User: The target is a bacterial DUF4242 domain-containing protein.

Target sequence: MPRYLIERTFPDGLNLPMNDIGATALGGIIMRNAEKGVTWVQSFVSPDKSKSFCIYDSPSPEAIRSTAQKNSLPVDKITEVRVLDPYFYR

Starting nanobody, numbered sequentially along the chain: QVQLQESGGGLVQAGGSLRLSCAASAALANFKLTGWYRQAPGKERAAAAAAYGDDYTWAADSVKGRFTISRDNAKNTVYLQMNSLKPEDTAVYYCAAFDLSSARGQYWGQGTQVTVSS

All structures and binding effects here are computed rather than measured.

The binder's K32, in CDR1, rests against target N71. What happens to binding with K32N?

Model: Binding probably stays level. The asparagine hydrogen-bonds to the backbone of target N71, while binder L33 loses contact with target T24. The gain and losses may cancel, and the starting design remains the parent.

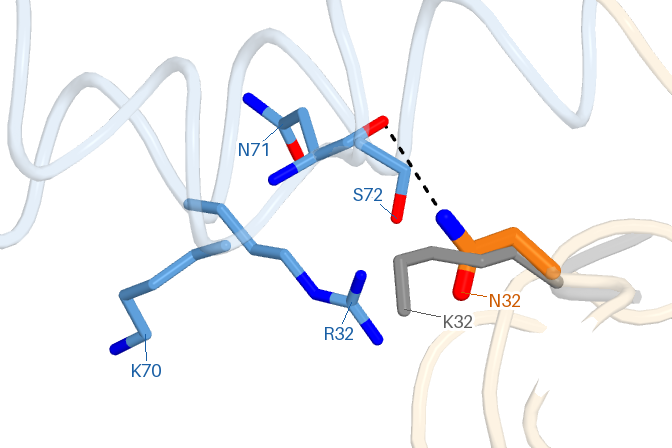
K32N beside target R32, K70, N71 and S72, with the old side chain gray, the new one orange and target residues blue. Each close-up shows one of several predicted models, with close polar atoms joined by dashes; a bond that most other predictions lack is treated as absent in the text.

User: In CDR2, Y52 packs against target A25, G28 and I29 and hydrogen-bonds to N71, while D55 forms a salt bridge with target R32. Y52D+D55Q would impair recognition. True?

Model: True, predicted recognition is severely impaired, and no reliable binding geometry emerges. Trading an aromatic ring for a charge and neutralizing a salt bridge could each be costly, but this variant cannot separate them.

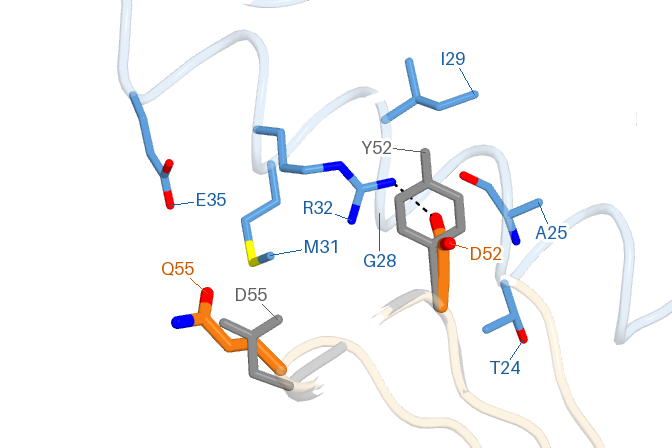
Y52D+D55Q with target T24, A25, G28, I29, M31, R32 and E35.

User: Y56, also in CDR2, covers target T24, G27, G28 and M31. Does Y56H hurt or help?

Model: It hurts predicted binding badly, leaving the binder's placement uncertain. Glycines expose a flat patch of helix, which a broad tyrosine ring probably covers better than a smaller, more polar histidine.

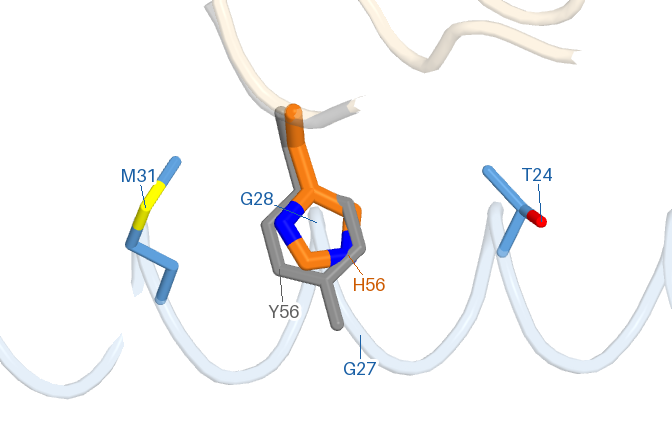
Y56H with target T24, G27, G28 and M31.

User: L100 in CDR3 touches target A25 and makes a backbone hydrogen bond with N15. What does L100D do?

Model: Binding probably deteriorates sharply, and there is no trustworthy complex to inspect. Aspartate likely brings a charge into a spot suited to a nonpolar side chain.

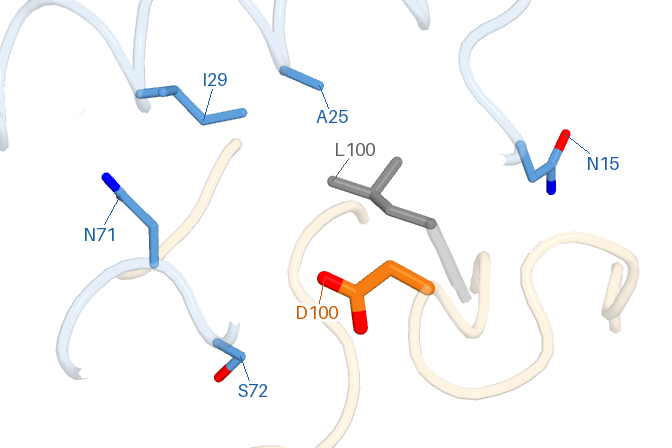
L100D laid onto the parent's pose, with target N15, A25, I29, N71 and S72.

User: L100S, at that same leucine, would impair recognition. True?

Model: True, predicted recognition declines, though less than with aspartate, and the placement is again uncertain. Serine is uncharged, so the loss of leucine's hydrophobic bulk seems costly in itself.

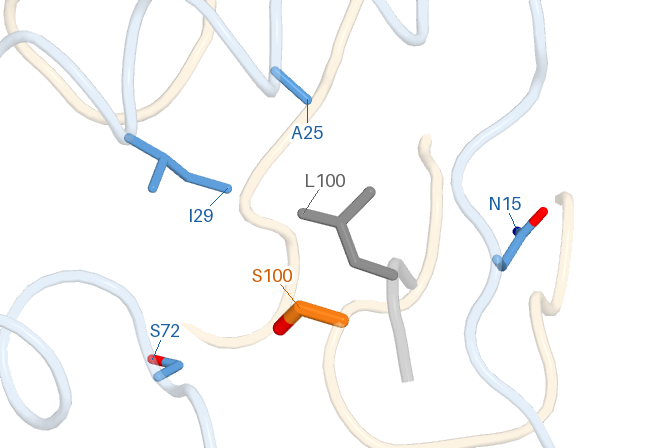
L100S laid onto the parent's pose, with target N15, A25, I29 and S72.

User: A50 in CDR2 sits against target T24. Say whether A50E hurts or helps.

Model: Neither, in the prediction. Glutamate touches target D20, I21 and T24 and hydrogen-bonds to T24, but lies near the like charge of D20. Binder Y37 also loses target I21, and binder W58 loses D20 and T24. These effects may offset each other, and the parent stays.

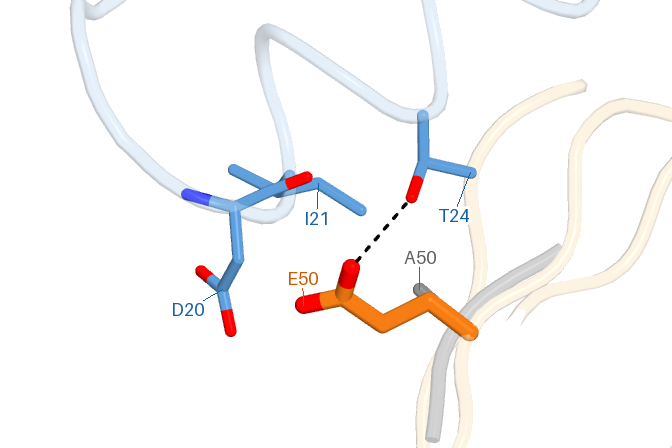
A50E with target D20, I21 and T24.

User: F98 in CDR3 packs against target I21. How does binding respond to F98Y?

Model: It probably improves, making this the new parent. Tyrosine keeps target I21 and adds P17. Binder A50 also reaches I21, although L33 loses target T24 and L100 loses A25. Wider coverage of the nonpolar P17 and I21 patch may explain the gain.

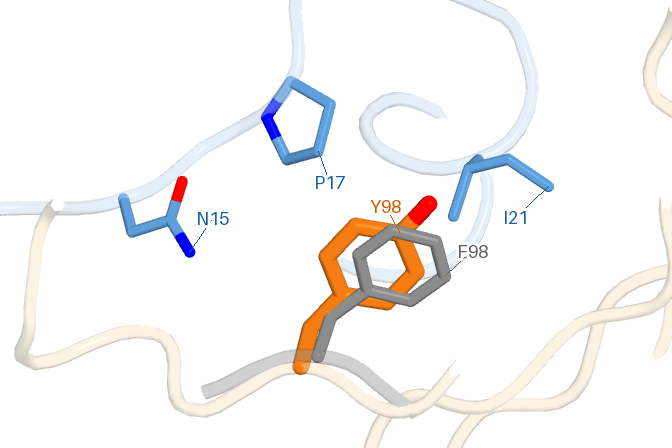
F98Y with target N15, P17 and I21.

User: In this parent, Y52 contacts target T24, A25, G28, I29 and N71. Would Y52G impair recognition?

Model: Yes, predicted recognition collapses, with no dependable arrangement of the two proteins. Glycine removes both the ring and its hydroxyl, suggesting that this tyrosine is an anchor in its own right.

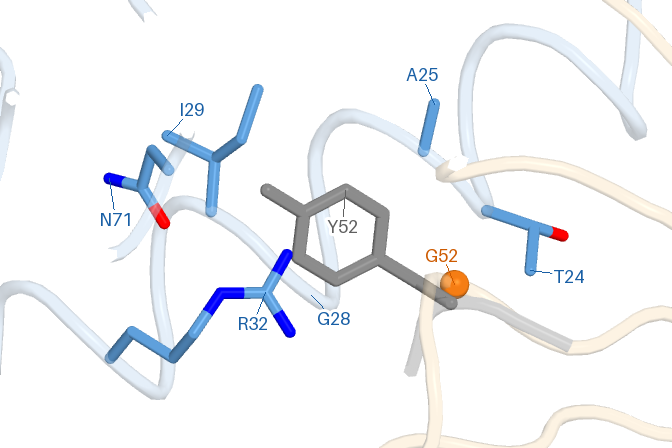
Y52G with target T24, A25, G28, I29, R32 and N71.

User: In CDR3, L100 retains its backbone bond to target N15, which G105 only grazes. Does L100G+G105D hurt or help?

Model: It hurts predicted binding greatly, and the binder's position becomes unclear. Losing leucine fits the earlier results at 100, but the added aspartate may also disturb the loop.

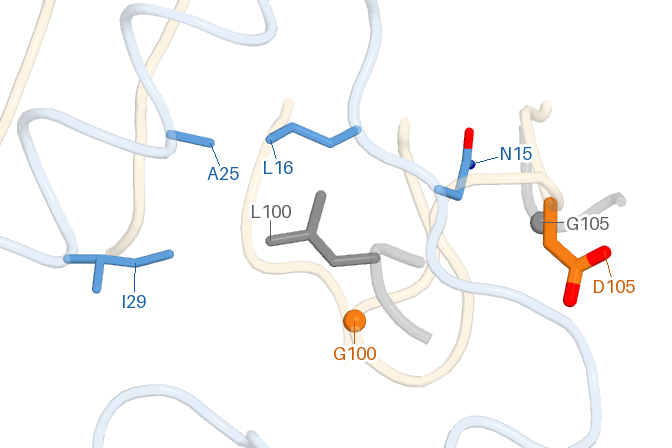
L100G+G105D laid onto the parent's pose, with target N15, L16, A25 and I29.

User: F31 in CDR1 has no consistent contact with the target. What happens with F31A?

Model: Binding probably improves greatly, and this variant becomes the parent. Alanine makes no stable contact either, but binder L100 gains target L16 and A25, and S101 gains F10. Binder Y52 loses target T24, and S102 loses its backbone bond to G13. The effect seems indirect: removing the ring may let CDR3 settle better.

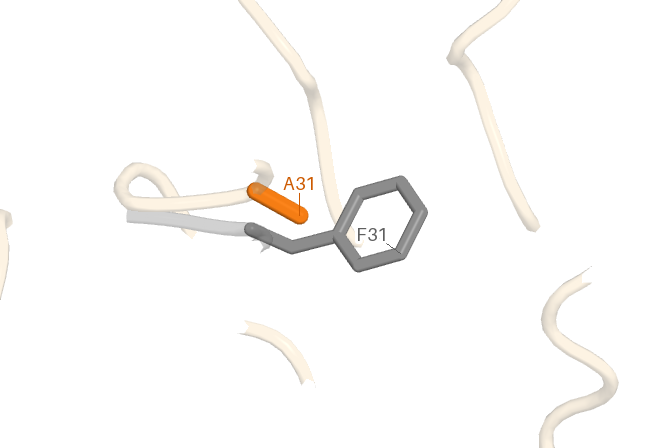
F31A, with no target residue close enough to draw.

User: D99 in CDR3 has a hydrogen bond to target N15 involving the backbone. D99S would impair recognition. True?

Model: True, predicted recognition is strongly impaired. That bond survives, so the contacts do not explain the loss. Aspartate might help hold the loop in shape.

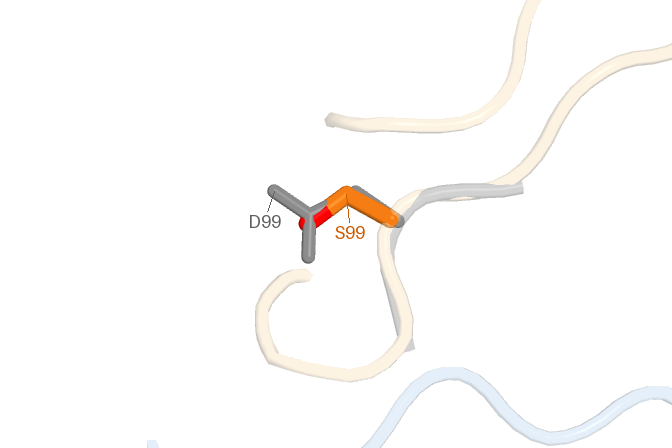
D99S, with no target residue close enough to draw.

User: The binder's Y98 lies against target P17 and I21. Say whether Y98T hurts or helps.

Model: It hurts predicted binding a great deal. Threonine leaves both residues and merely brushes target N15. Binder W58 gains target I21, but Y37 loses a hydrogen bond to N19 and R104 loses packing with D12. Threonine is probably too short to replace the ring.

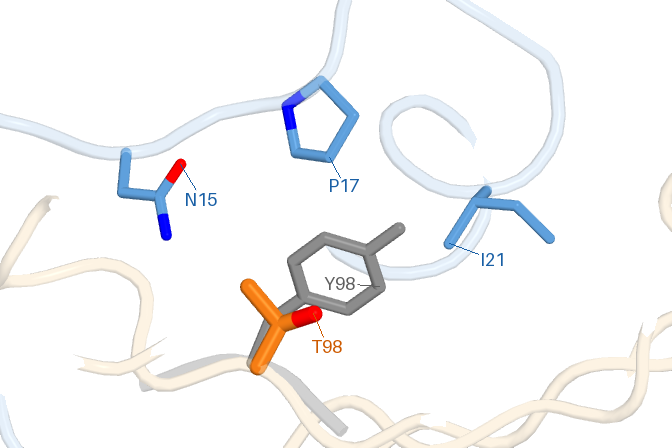
Y98T with target N15, P17 and I21.

User: Binder K32 now rests against both target N71 and S72. What does K32N do in this parent?

Model: Binding probably deteriorates. Asparagine hardly reaches either residue. Binder Y52 regains target T24, but L100 loses A25, S102 loses its hydrogen bond to D12, and R104 loses packing with D12. This replacement was neutral earlier, so its effect appears to depend on how the neighboring loops sit.

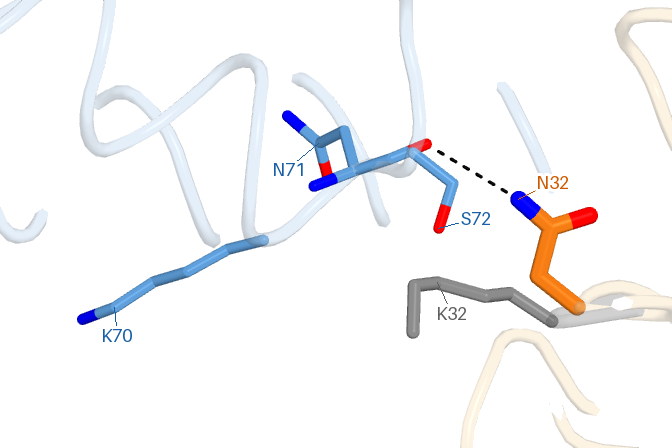
K32N with target K70, N71 and S72.

User: N30 in CDR1 only skims target S72, and Q106 in CDR3 only skims N15. Would N30S+Q106T impair recognition?

Model: No, predicted recognition improves, and both replacements pass into the new parent. S30 has no lasting target contact, while T106 hydrogen-bonds to target N15. That bond is a plausible contributor, but neither replacement is tested alone.

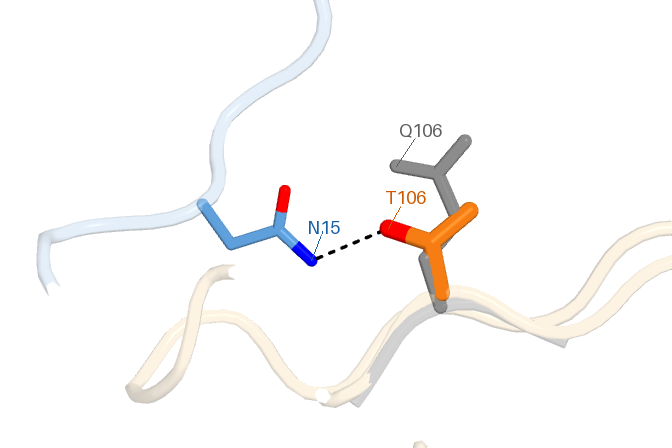
Q106T, one of the two replacements, with target N15.

User: Y98 still covers target P17 and I21. Does Y98F hurt or help?

Model: It hurts predicted binding. Phenylalanine keeps both contacts, but binder Y37 loses its hydrogen bond to target N19. The hydroxyl may help position nearby groups, which would fit the earlier preference for tyrosine.

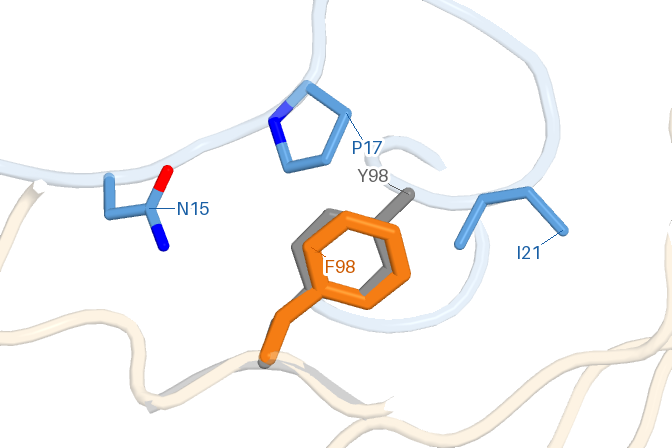
Y98F with target N15, P17 and I21.

User: G35 in CDR1 is just within reach of target I21. What happens to binding with G35M?

Model: It probably deteriorates sharply. Methionine packs against I21, but binder K32 loses target N71, L33 loses P17, and Y37 loses its bond to N19. The added bulk likely crowds the surface that receives I21.

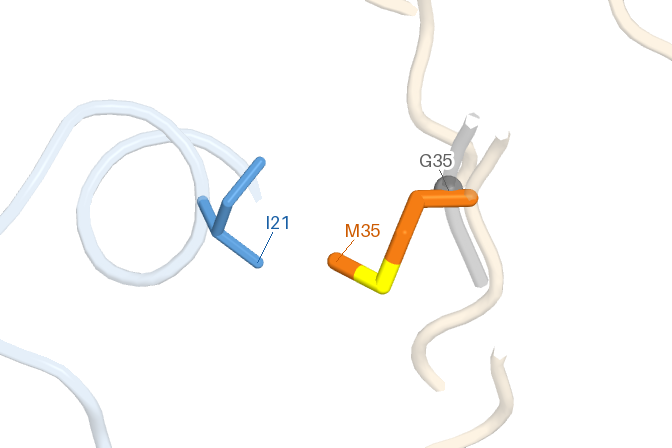
G35M with target I21.

User: Binder A50 touches target I21 and T24. A50V would impair recognition. True?

Model: True, predicted recognition falls steeply. Valine keeps both contacts, binder L33 gains target T24, and S102 regains its backbone bond to G13. However, binder L33 loses target P17, A47 loses I21, and Y37 loses its bond to N19. Since flexible glutamate was tolerated in the starting design, valine's branching near the backbone may matter more than size alone.

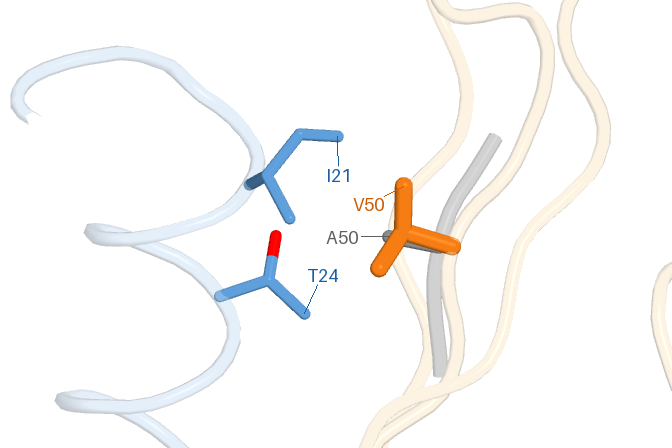
A50V with target I21 and T24.

User: Which design is best overall?

Model: The one carrying N30S+F31A+F98Y+Q106T, which has a confidently modelled interface and is predicted to bind far better than the start.

Its sequence: QVQLQESGGGLVQAGGSLRLSCAASAALASAKLTGWYRQAPGKERAAAAAAYGDDYTWAADSVKGRFTISRDNAKNTVYLQMNSLKPEDTAVYYCAAYDLSSARGTYWGQGTQVTVSS

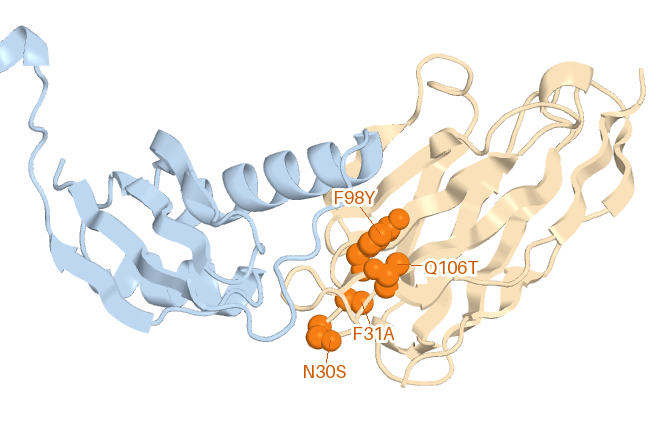
The final complex, with the target pale blue, the binder pale orange and side chains that differ from the start as orange spheres.

User: What does this target want from a binder?

Model: The predictions favor aromatic cover along the target's helix, with binder Y52 over A25, G28 and I29, Y56 over T24, G27, G28 and M31, and W58 against D20 and T24. Binder D55 pairs with target R32, though its own contribution is not isolated, and lysine suits position 32 beside target N71 and S72.

Target I21 is surrounded by binder L33, Y37, A47, A50 and Y98. Here the predictions favor tyrosine at 98, which also covers target P17, with glycine at 35 and alanine at 50 leaving room.

CDR3 runs along the target loop from D12 to N15, using backbone hydrogen bonds, a salt bridge from R104 to D12 and a hydrogen bond from T106 to N15. The predictions favor aspartate at 99, hydrophobic leucine at 100 and, away from the contact surface, alanine over phenylalanine at 31. They disfavor shrinking the tyrosines, making position 100 polar or charged, and crowding target I21 with methionine at 35 or valine at 50.